Mutating a nanobody against a phage RNA 2'-phosphotransferase

The starting design is a 118-residue nanobody that sits against an RNA 2'-phosphotransferase (possibly just one domain of it) from an unclassified Caudoviricetes phage. All structures and binding outcomes here are computed predictions, and none comes from an assay. Residues are numbered sequentially along each chain, not by an antibody scheme.

Target: MKLYHATDFDNLGKILAEGLKPSAGVIYLAESYEKALAFLSLRNVDTIVVLELEVDIEKCTESFDHNEKMFCSLFHFDTCRAWTYDKTIEVDDIDFSKARKYDRK

Starting nanobody: QVQLVETGGGLVQAGGSLRLSCATSGFAVRGNIVGWYRQAPGKERELVASITSSGSLRYADSVKGRFTISRDNAKNTISLEMNSLKPDDTAVYYCNIIIREEPVQVNWGQGTQVTVSS

The two are predicted to dock like this:
Amino acid sequence: MKLYHATDFDNLGKILAEGLKPSAGVIYLAESYEKALAFLSLRNVDTIVVLELEVDIEKCTESFDHNEKMFCSLFHFDTCRAWTYDKTIEVDDIDFSKARKYDRK
Amino acid sequence: QVQLVETGGGLVQAGGSLRLSCATSGFAVRGNIVGWYRQAPGKERELVASITSSGSLRYADSVKGRFTISRDNAKNTISLEMNSLKPDDTAVYYCNIIIREEPVQVNWGQGTQVTVSS
């Protein structure tokens, strides 16, 4: 299943070196590029990159840590679901040609 | 076309020094993520040192205090000064750039061999 992770552009060097590692035990994953972007767009990050990841949804846990109603209202989403993944996603499983860039205006 | 060419590799005695250089063309080094990686036989490629788009430096723990990464934006070059070399530093060293574009571009050089004899 394709899920999406937003990160600071400047983290890509570490991701290329080590893979995408859990932070505080988990990696947060979203339903789409736009929804992953929304989770990070409220932070003070100049350039956001959203990675498309192929993950086994059976190994993920749905997360309710975020304020879904707030995100849906603010970004005009019907849903804004998230999952956690508790293992490293190795560099060979990351296709950087599918990564989308978003510059803060 | 984006091109990265490493020079400065070779054979050196333990405790010696080398300076690697990476000539880049087809893009500016400023505003991108640049780095040096290495791969020893039978091992995975690992980060040695990098410079983020904001200018922050990162080093592998195994090279801190011995290696220095730098960039020259005017010459479009990335350098790695390697001091106090150890046999464990023996590897092929690769220059890398992550280009801030849509889509994100990851480009590698061909590599230069560094061999440290005891």

The nanobody covers a helical stretch of the target from Phe9 to Ala17. Its CDR2 residues Thr52, Ser53 and Ser54 gather around target Asp10, while its framework residues Tyr37, Leu47 and Trp108 lie over target Leu16 and Ala17. CDR3 puts Ile98, Val104 and Val106 on a hydrophobic patch that includes target Phe9, Leu12, Leu16 and Phe96, and reaches the strand carrying target Arg100 and Lys101. Each round mutates the best design so far, called the template, and is compared with it.

Round 1 is Ser53Thr + Glu102Ala, and the predicted effect is positive. In CDR2, Thr53 keeps serine's packing on target Phe9 and both its side-chain and backbone hydrogen bonds to target Asp10. In CDR3, Glu102 packs on target Arg100 and hydrogen bonds to the backbone of target Lys101, whereas Ala102 gives up the packing and bonds to Lys101 through its own backbone. Threonine's branching may steady CDR2, but neither mutation can be credited separately. Both enter the template.

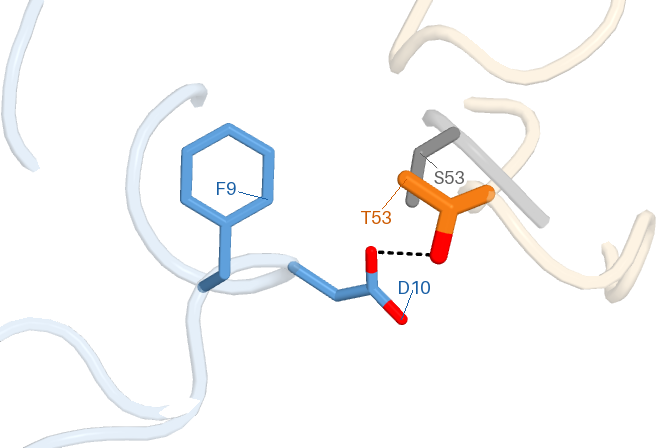
Ser53Thr beside target Phe9 and Asp10, with the old side chain gray, the new one orange and target residues blue, as in all the close-ups. Each close-up shows one of several predicted models, with close polar atoms joined by dashes; the text follows the consensus of the predictions, so the two can differ.

Round 2, Arg58Lys, comes out behind in the prediction. In the template, this CDR2 arginine packs on target Asp10 and hydrogen bonds to its backbone and to target Asn11. With lysine, the nanobody cannot be placed with confidence. The charge is the same, so the likely loss is the reach and multiple hydrogen bond donors of the guanidinium group. Arg58 stays.

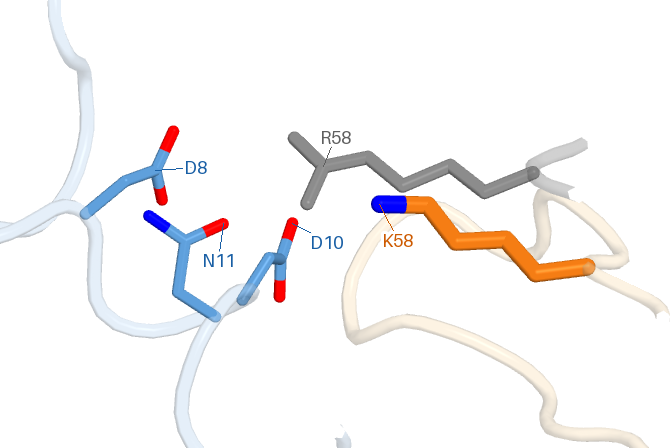
Arg58Lys with target Asp8, Asp10 and Asn11.

In round 3, Val104Ser, predicted affinity falls sharply. The CDR3 valine rests on target Leu12 and Phe96, and the serine variant has no reliable pose. A small hydroxyl side chain would cover less of this greasy surface and be awkward to bury there, so the template keeps valine.

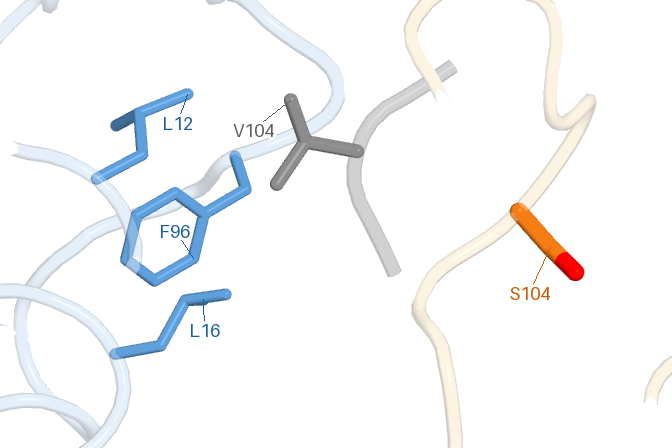
Val104Ser overlaid on the earlier pose, with target Leu12, Leu16 and Phe96.

Round 4 brings Thr52Asn + Ala102Thr, which is predicted to be helpful. Asn52 packs on target Asp10 just as threonine does. Thr102 has a polar side chain again, packing on target Arg100 and hydrogen bonding to the backbone of target Lys101. Nearby, the nanobody's Arg100, Pro103 and Val104 gain contacts with target Thr47, Ser97 and Phe9 respectively, while some framework contacts with the helix disappear. CDR3 seems better seated, though either mutation could be responsible. Both are carried forward.

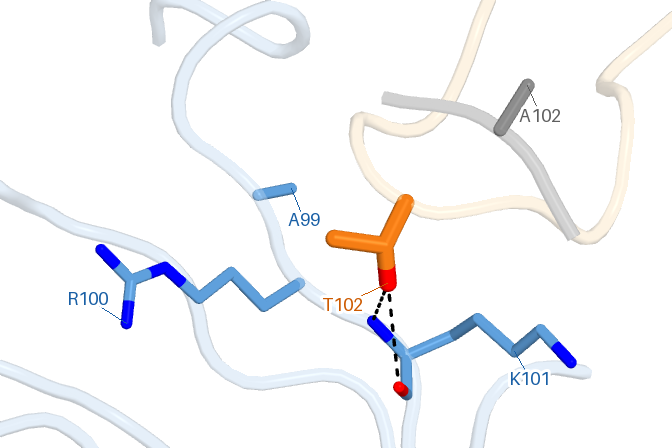
Ala102Thr with target Ala99, Arg100 and Lys101, the old nanobody overlaid on the new pose.

Round 5 is Pro103Arg, with a strongly negative predicted effect. Pro103 packs on target Ser97, and with arginine there the binding mode becomes uncertain. Proline probably helps hold the CDR3 bend, and arginine would both loosen it and bring positive charge near target Arg100. The mutation is dropped.

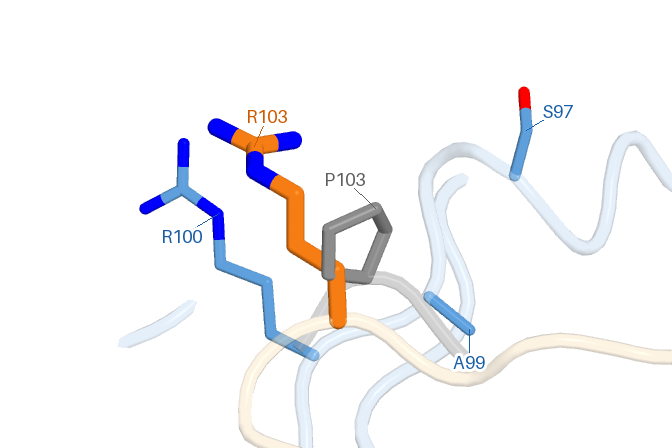
Pro103Arg with target Ser97, Ala99 and Arg100.

Round 6, Asn96Trp + Pro103Ser, lands far behind in the prediction. Asn96, at the base of CDR3, only grazes target Leu16, and Pro103 lies on target Ser97. The double mutant yields no trustworthy pose. Tryptophan may be too bulky and serine may leave the loop too flexible, but the two effects cannot be separated. Neither is kept.

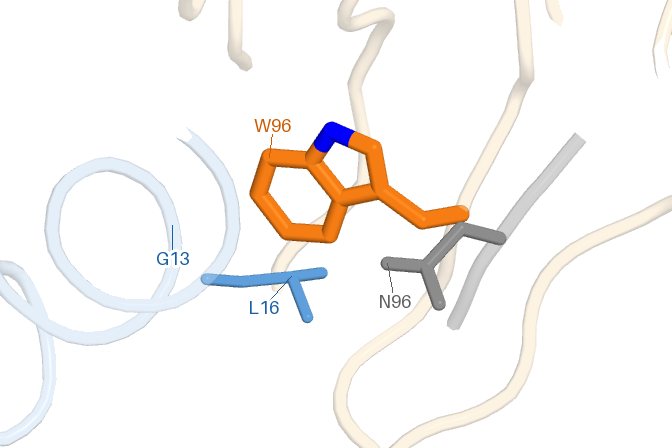
Asn96Trp with target Gly13 and Leu16.

With round 7, Thr102Asp, predicted affinity rises. Aspartate preserves the hydrogen bond to the backbone of target Lys101 and packs on that lysine, where threonine packs on target Arg100. The nanobody's Leu47, Arg58 and Ile98 also gain packing on target Ala17, Lys14 and Phe9 respectively. A short, negatively charged hydrogen bond acceptor plausibly suits a site made of two basic residues. Asp102 joins the template.

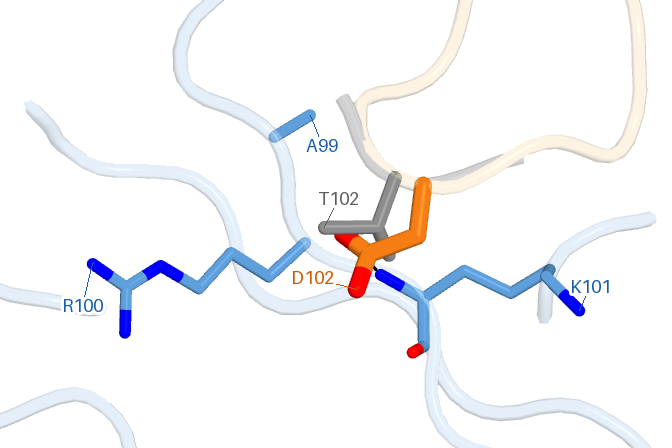
Thr102Asp with target Ala99, Arg100 and Lys101.

Round 8, Glu101Leu, is predicted to be very harmful. This CDR3 position makes only glancing contact with target Lys101 with either side chain, so the contacts do not explain the drop. Losing a negative charge near the basic strand is one possibility. The template is unchanged.

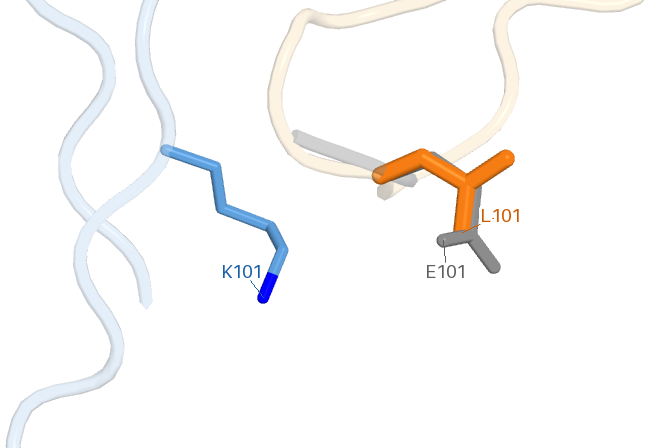
Glu101Leu with target Lys101.

Round 9 combines Thr53Asn + Arg100Gln, and predicted affinity falls steeply. Thr53 packs on target Phe9 and Asp10 and hydrogen bonds to the aspartate. The nanobody's Arg100 lies against target Phe9, Thr47 and Lys101 and hydrogen bonds to the threonine. With both replaced, no dependable pose emerges. Asparagine's amide may not match the hydroxyl's geometry, and glutamine is shorter than arginine and uncharged, so either could be at fault. Both are discarded.

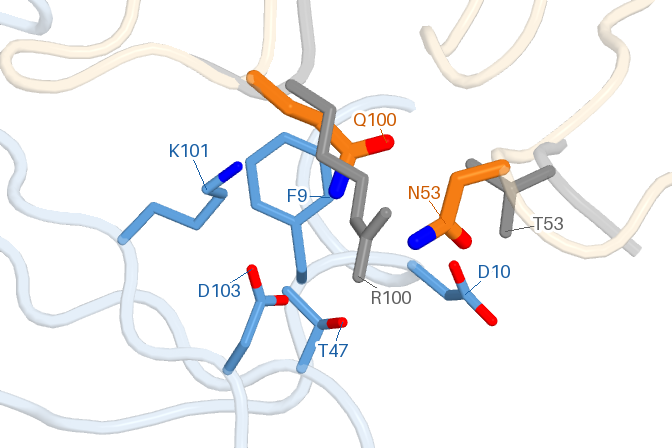
Arg100Gln and Thr53Asn with target Phe9, Asp10, Thr47, Lys101 and Asp103.

Round 10, Glu101Asp, comes out ahead in the prediction. Like glutamate, aspartate just brushes target Lys101, and no new contact accounts for the gain. Taken with the leucine result, this suggests the position favors an acid, with the shorter one perhaps suiting the loop's shape better. Asp101 goes into the template.

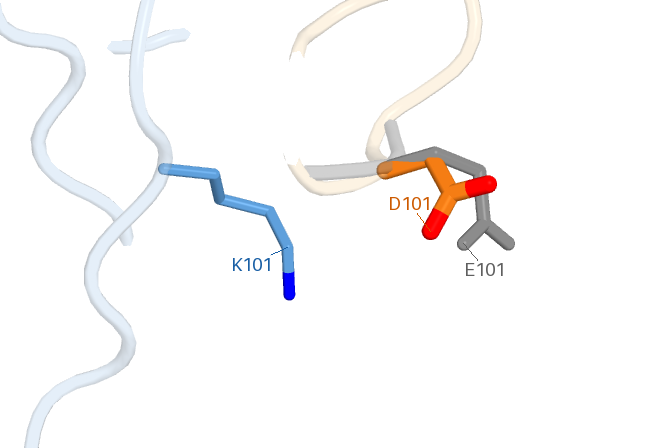
Glu101Asp with target Lys101.

For round 11, Ser54Gly + Ile99Leu, the predicted effect is strongly negative. Ser54 in CDR2 and Ile99 in CDR3 make only slight contact, with target Asp10 and Phe9 respectively. Gly54 has no consistent contact, and Leu99 forms a backbone hydrogen bond to target Lys101. The whole nanobody shifts, losing the backbone bond from its Thr53 to target Asp10 and the packing of its Tyr37 and Leu47 on target Leu16 and Ala17. One or both original residues may support the loop shapes, and both stay.

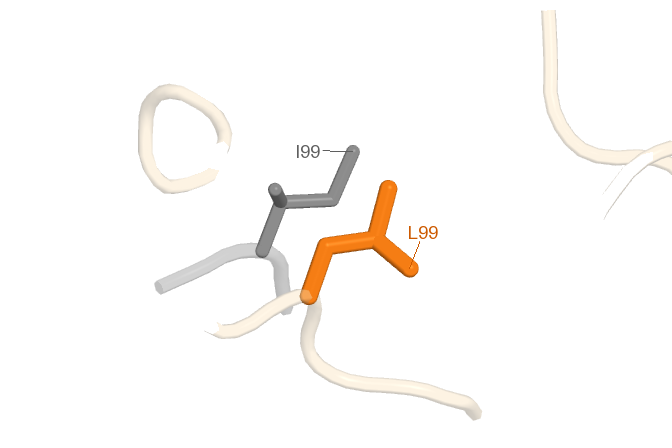
Ile99Leu, with no target residue near enough to be drawn.

Round 12, Asn96Asp + Ile98Leu, is predicted to do serious harm. Asn96 is at the fringe of target Leu16, while Ile98 packs on target Phe9, Leu12 and Leu16 together. The variant has no well-defined placement. A charge beside the hydrophobic patch could be costly, as could moving the branch point of a closely fitted side chain. Neither mutation is adopted.

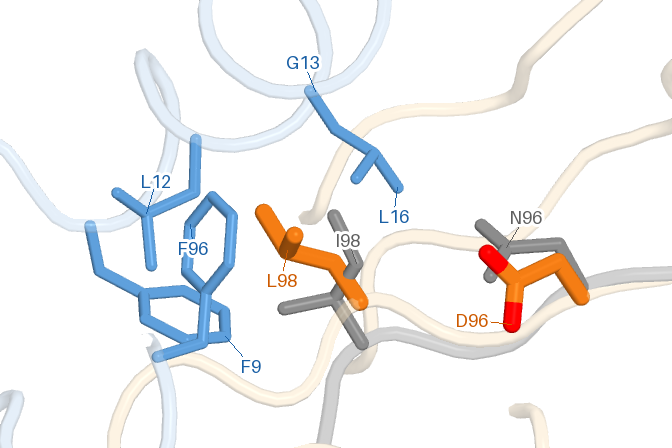
Ile98Leu and Asn96Asp overlaid on the earlier pose, with target Phe9, Leu12, Gly13, Leu16 and Phe96.

Round 13 is Val104Glu, which finishes far behind in the prediction. By now Val104 packs on target Phe9, Leu12, Val49 and Ala99 and shares a backbone-to-backbone hydrogen bond with Ala99. Glutamate leaves the pose unresolved. Together with the serine result, this points to a site that wants a nonpolar side chain. Valine remains.

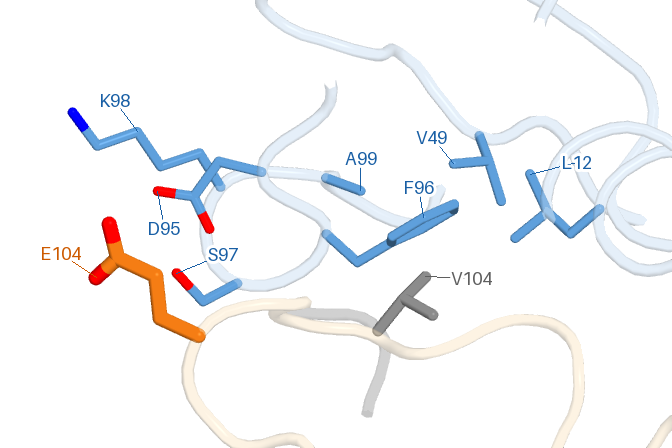
Val104Glu overlaid on the earlier pose, with target Leu12, Val49, Phe96, Ala99 and their neighbors.

In round 14, Ile33Lys, predicted affinity drops a long way. Ile33 in CDR1 packs on target Phe9 and Asp10, and the lysine variant cannot be confidently positioned. Although the aspartate offers an opposite charge, compact hydrophobic packing appears to matter more here. Isoleucine is retained.

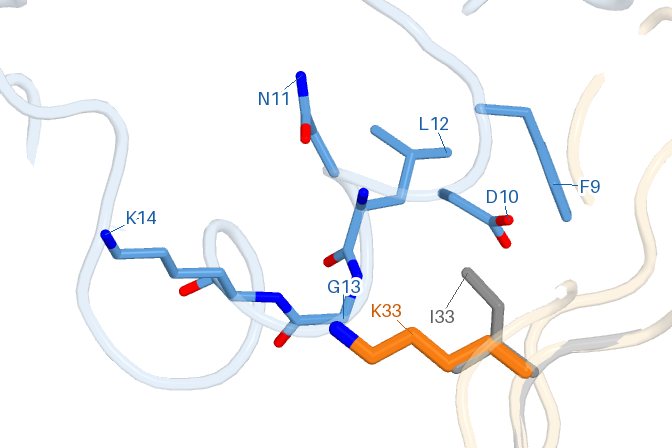
Ile33Lys overlaid on the earlier pose, with target residues Phe9 through Lys14.

Round 15, Asn52Thr + Asp102Glu, restores two starting residues, and the predicted effect is heavily negative. Position 52 packs on target Asp10 either way. Glu102 still packs on target Arg100 and bonds to the backbone of target Lys101, but it lacks the salt bridge to Arg100 and the packing on Lys101 that Asp102 has in the current template. The nanobody's Arg58 also moves from target Lys14 toward Asp10. Glutamate's extra methylene may misplace the carboxylate, although position 52 could share the blame. Asn52 and Asp102 stay.

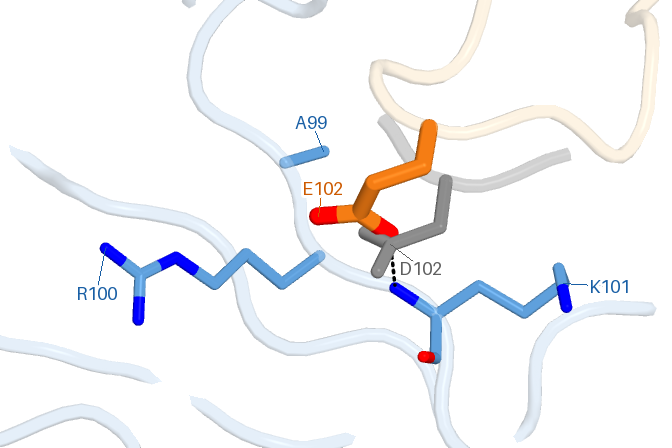
Asp102Glu with target Ala99, Arg100 and Lys101.

Round 16, Ile98Pro, is predicted to be severely harmful. Isoleucine spans target Phe9, Leu12 and Leu16, and with proline there is no credible pose. The ring has less reach and removes a backbone NH, so it may both underfill the patch and distort CDR3. The template keeps Ile98.

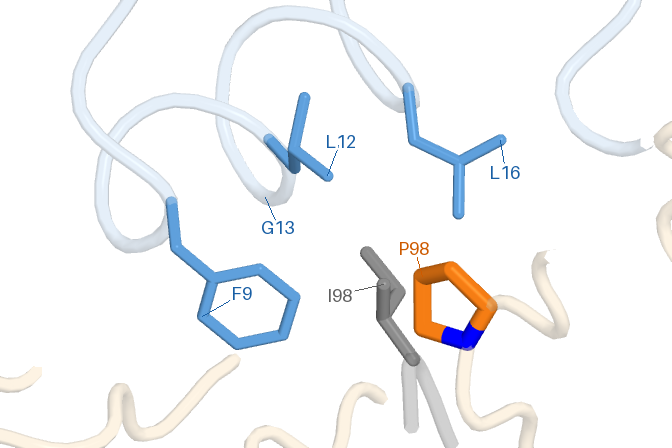
Ile98Pro overlaid on the earlier pose, with target Phe9, Leu12, Gly13 and Leu16.

Round 17, Asn96Leu, puts the design far behind in the prediction. Leucine packs on target Leu16, which asparagine hardly reaches, and the nanobody's Tyr37 gains a hydrogen bond to the backbone of target Gly13. These contacts look favorable and do not explain the result. Asparagine may have a structural role at the base of CDR3, which would also fit the tryptophan and aspartate variants. It stays.

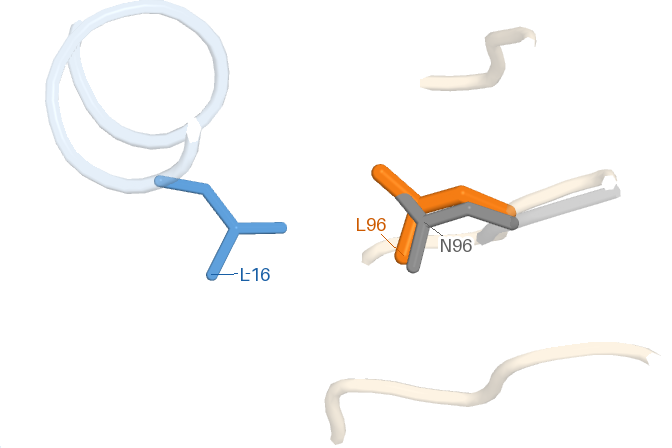
Asn96Leu with target Leu16.

The best design overall is the template from round 10, carrying Thr52Asn + Ser53Thr + Glu101Asp + Glu102Asp relative to the start. It comes out far ahead of the starting design in the prediction, and its interface is modelled with confidence.

Final nanobody: QVQLVETGGGLVQAGGSLRLSCATSGFAVRGNIVGWYRQAPGKERELVASINTSGSLRYADSVKGRFTISRDNAKNTISLEMNSLKPDDTAVYYCNIIIRDDPVQVNWGQGTQVTVSS

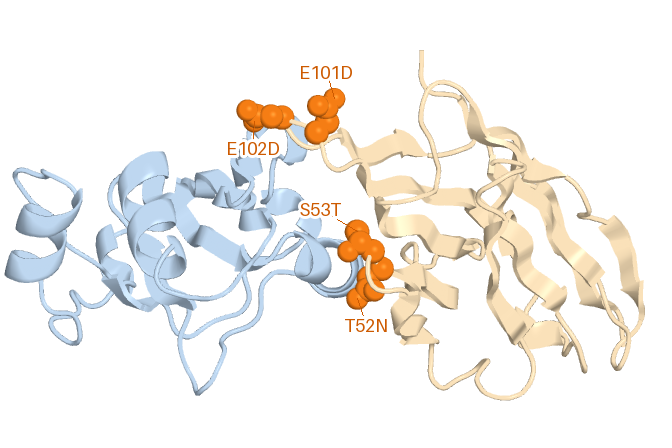
The final complex, with the target pale blue, the nanobody pale orange and the side chains that differ from the start as orange spheres.

For this target, the predictions favor a closely fitted hydrophobic center with specific polar contacts around it. The nanobody's Ile33, Ile98 and Val104 cover target Phe9 and its neighbors, and these positions appear to need branched, nonpolar side chains. Its Tyr37, Leu47, Val106 and Trp108 extend the cover over target Leu16, Ala17 and Phe96, though none of them is varied here.

At target Asp10, the favored pair is Asn52 with a hydrogen-bonding Thr53, each tested only alongside another mutation. Position 58 prefers arginine to lysine, and in the final model it forms a salt bridge with target Glu18 despite lying close to the like charge of target Lys14. Facing target Arg100 and Lys101, the predictions favor short acids at 101 and 102, flanked by the nanobody's own Arg100, which bonds to target Thr47, and by Pro103.

The changes to avoid, going by the predictions, are polar or charged residues in the hydrophobic center, proline at 98, leucine at 101 and replacement of Pro103. Lightly contacting positions also call for caution, since every variant that alters Asn96, or Ser54 together with Ile99, is predicted to bind much worse, even when it gains a contact.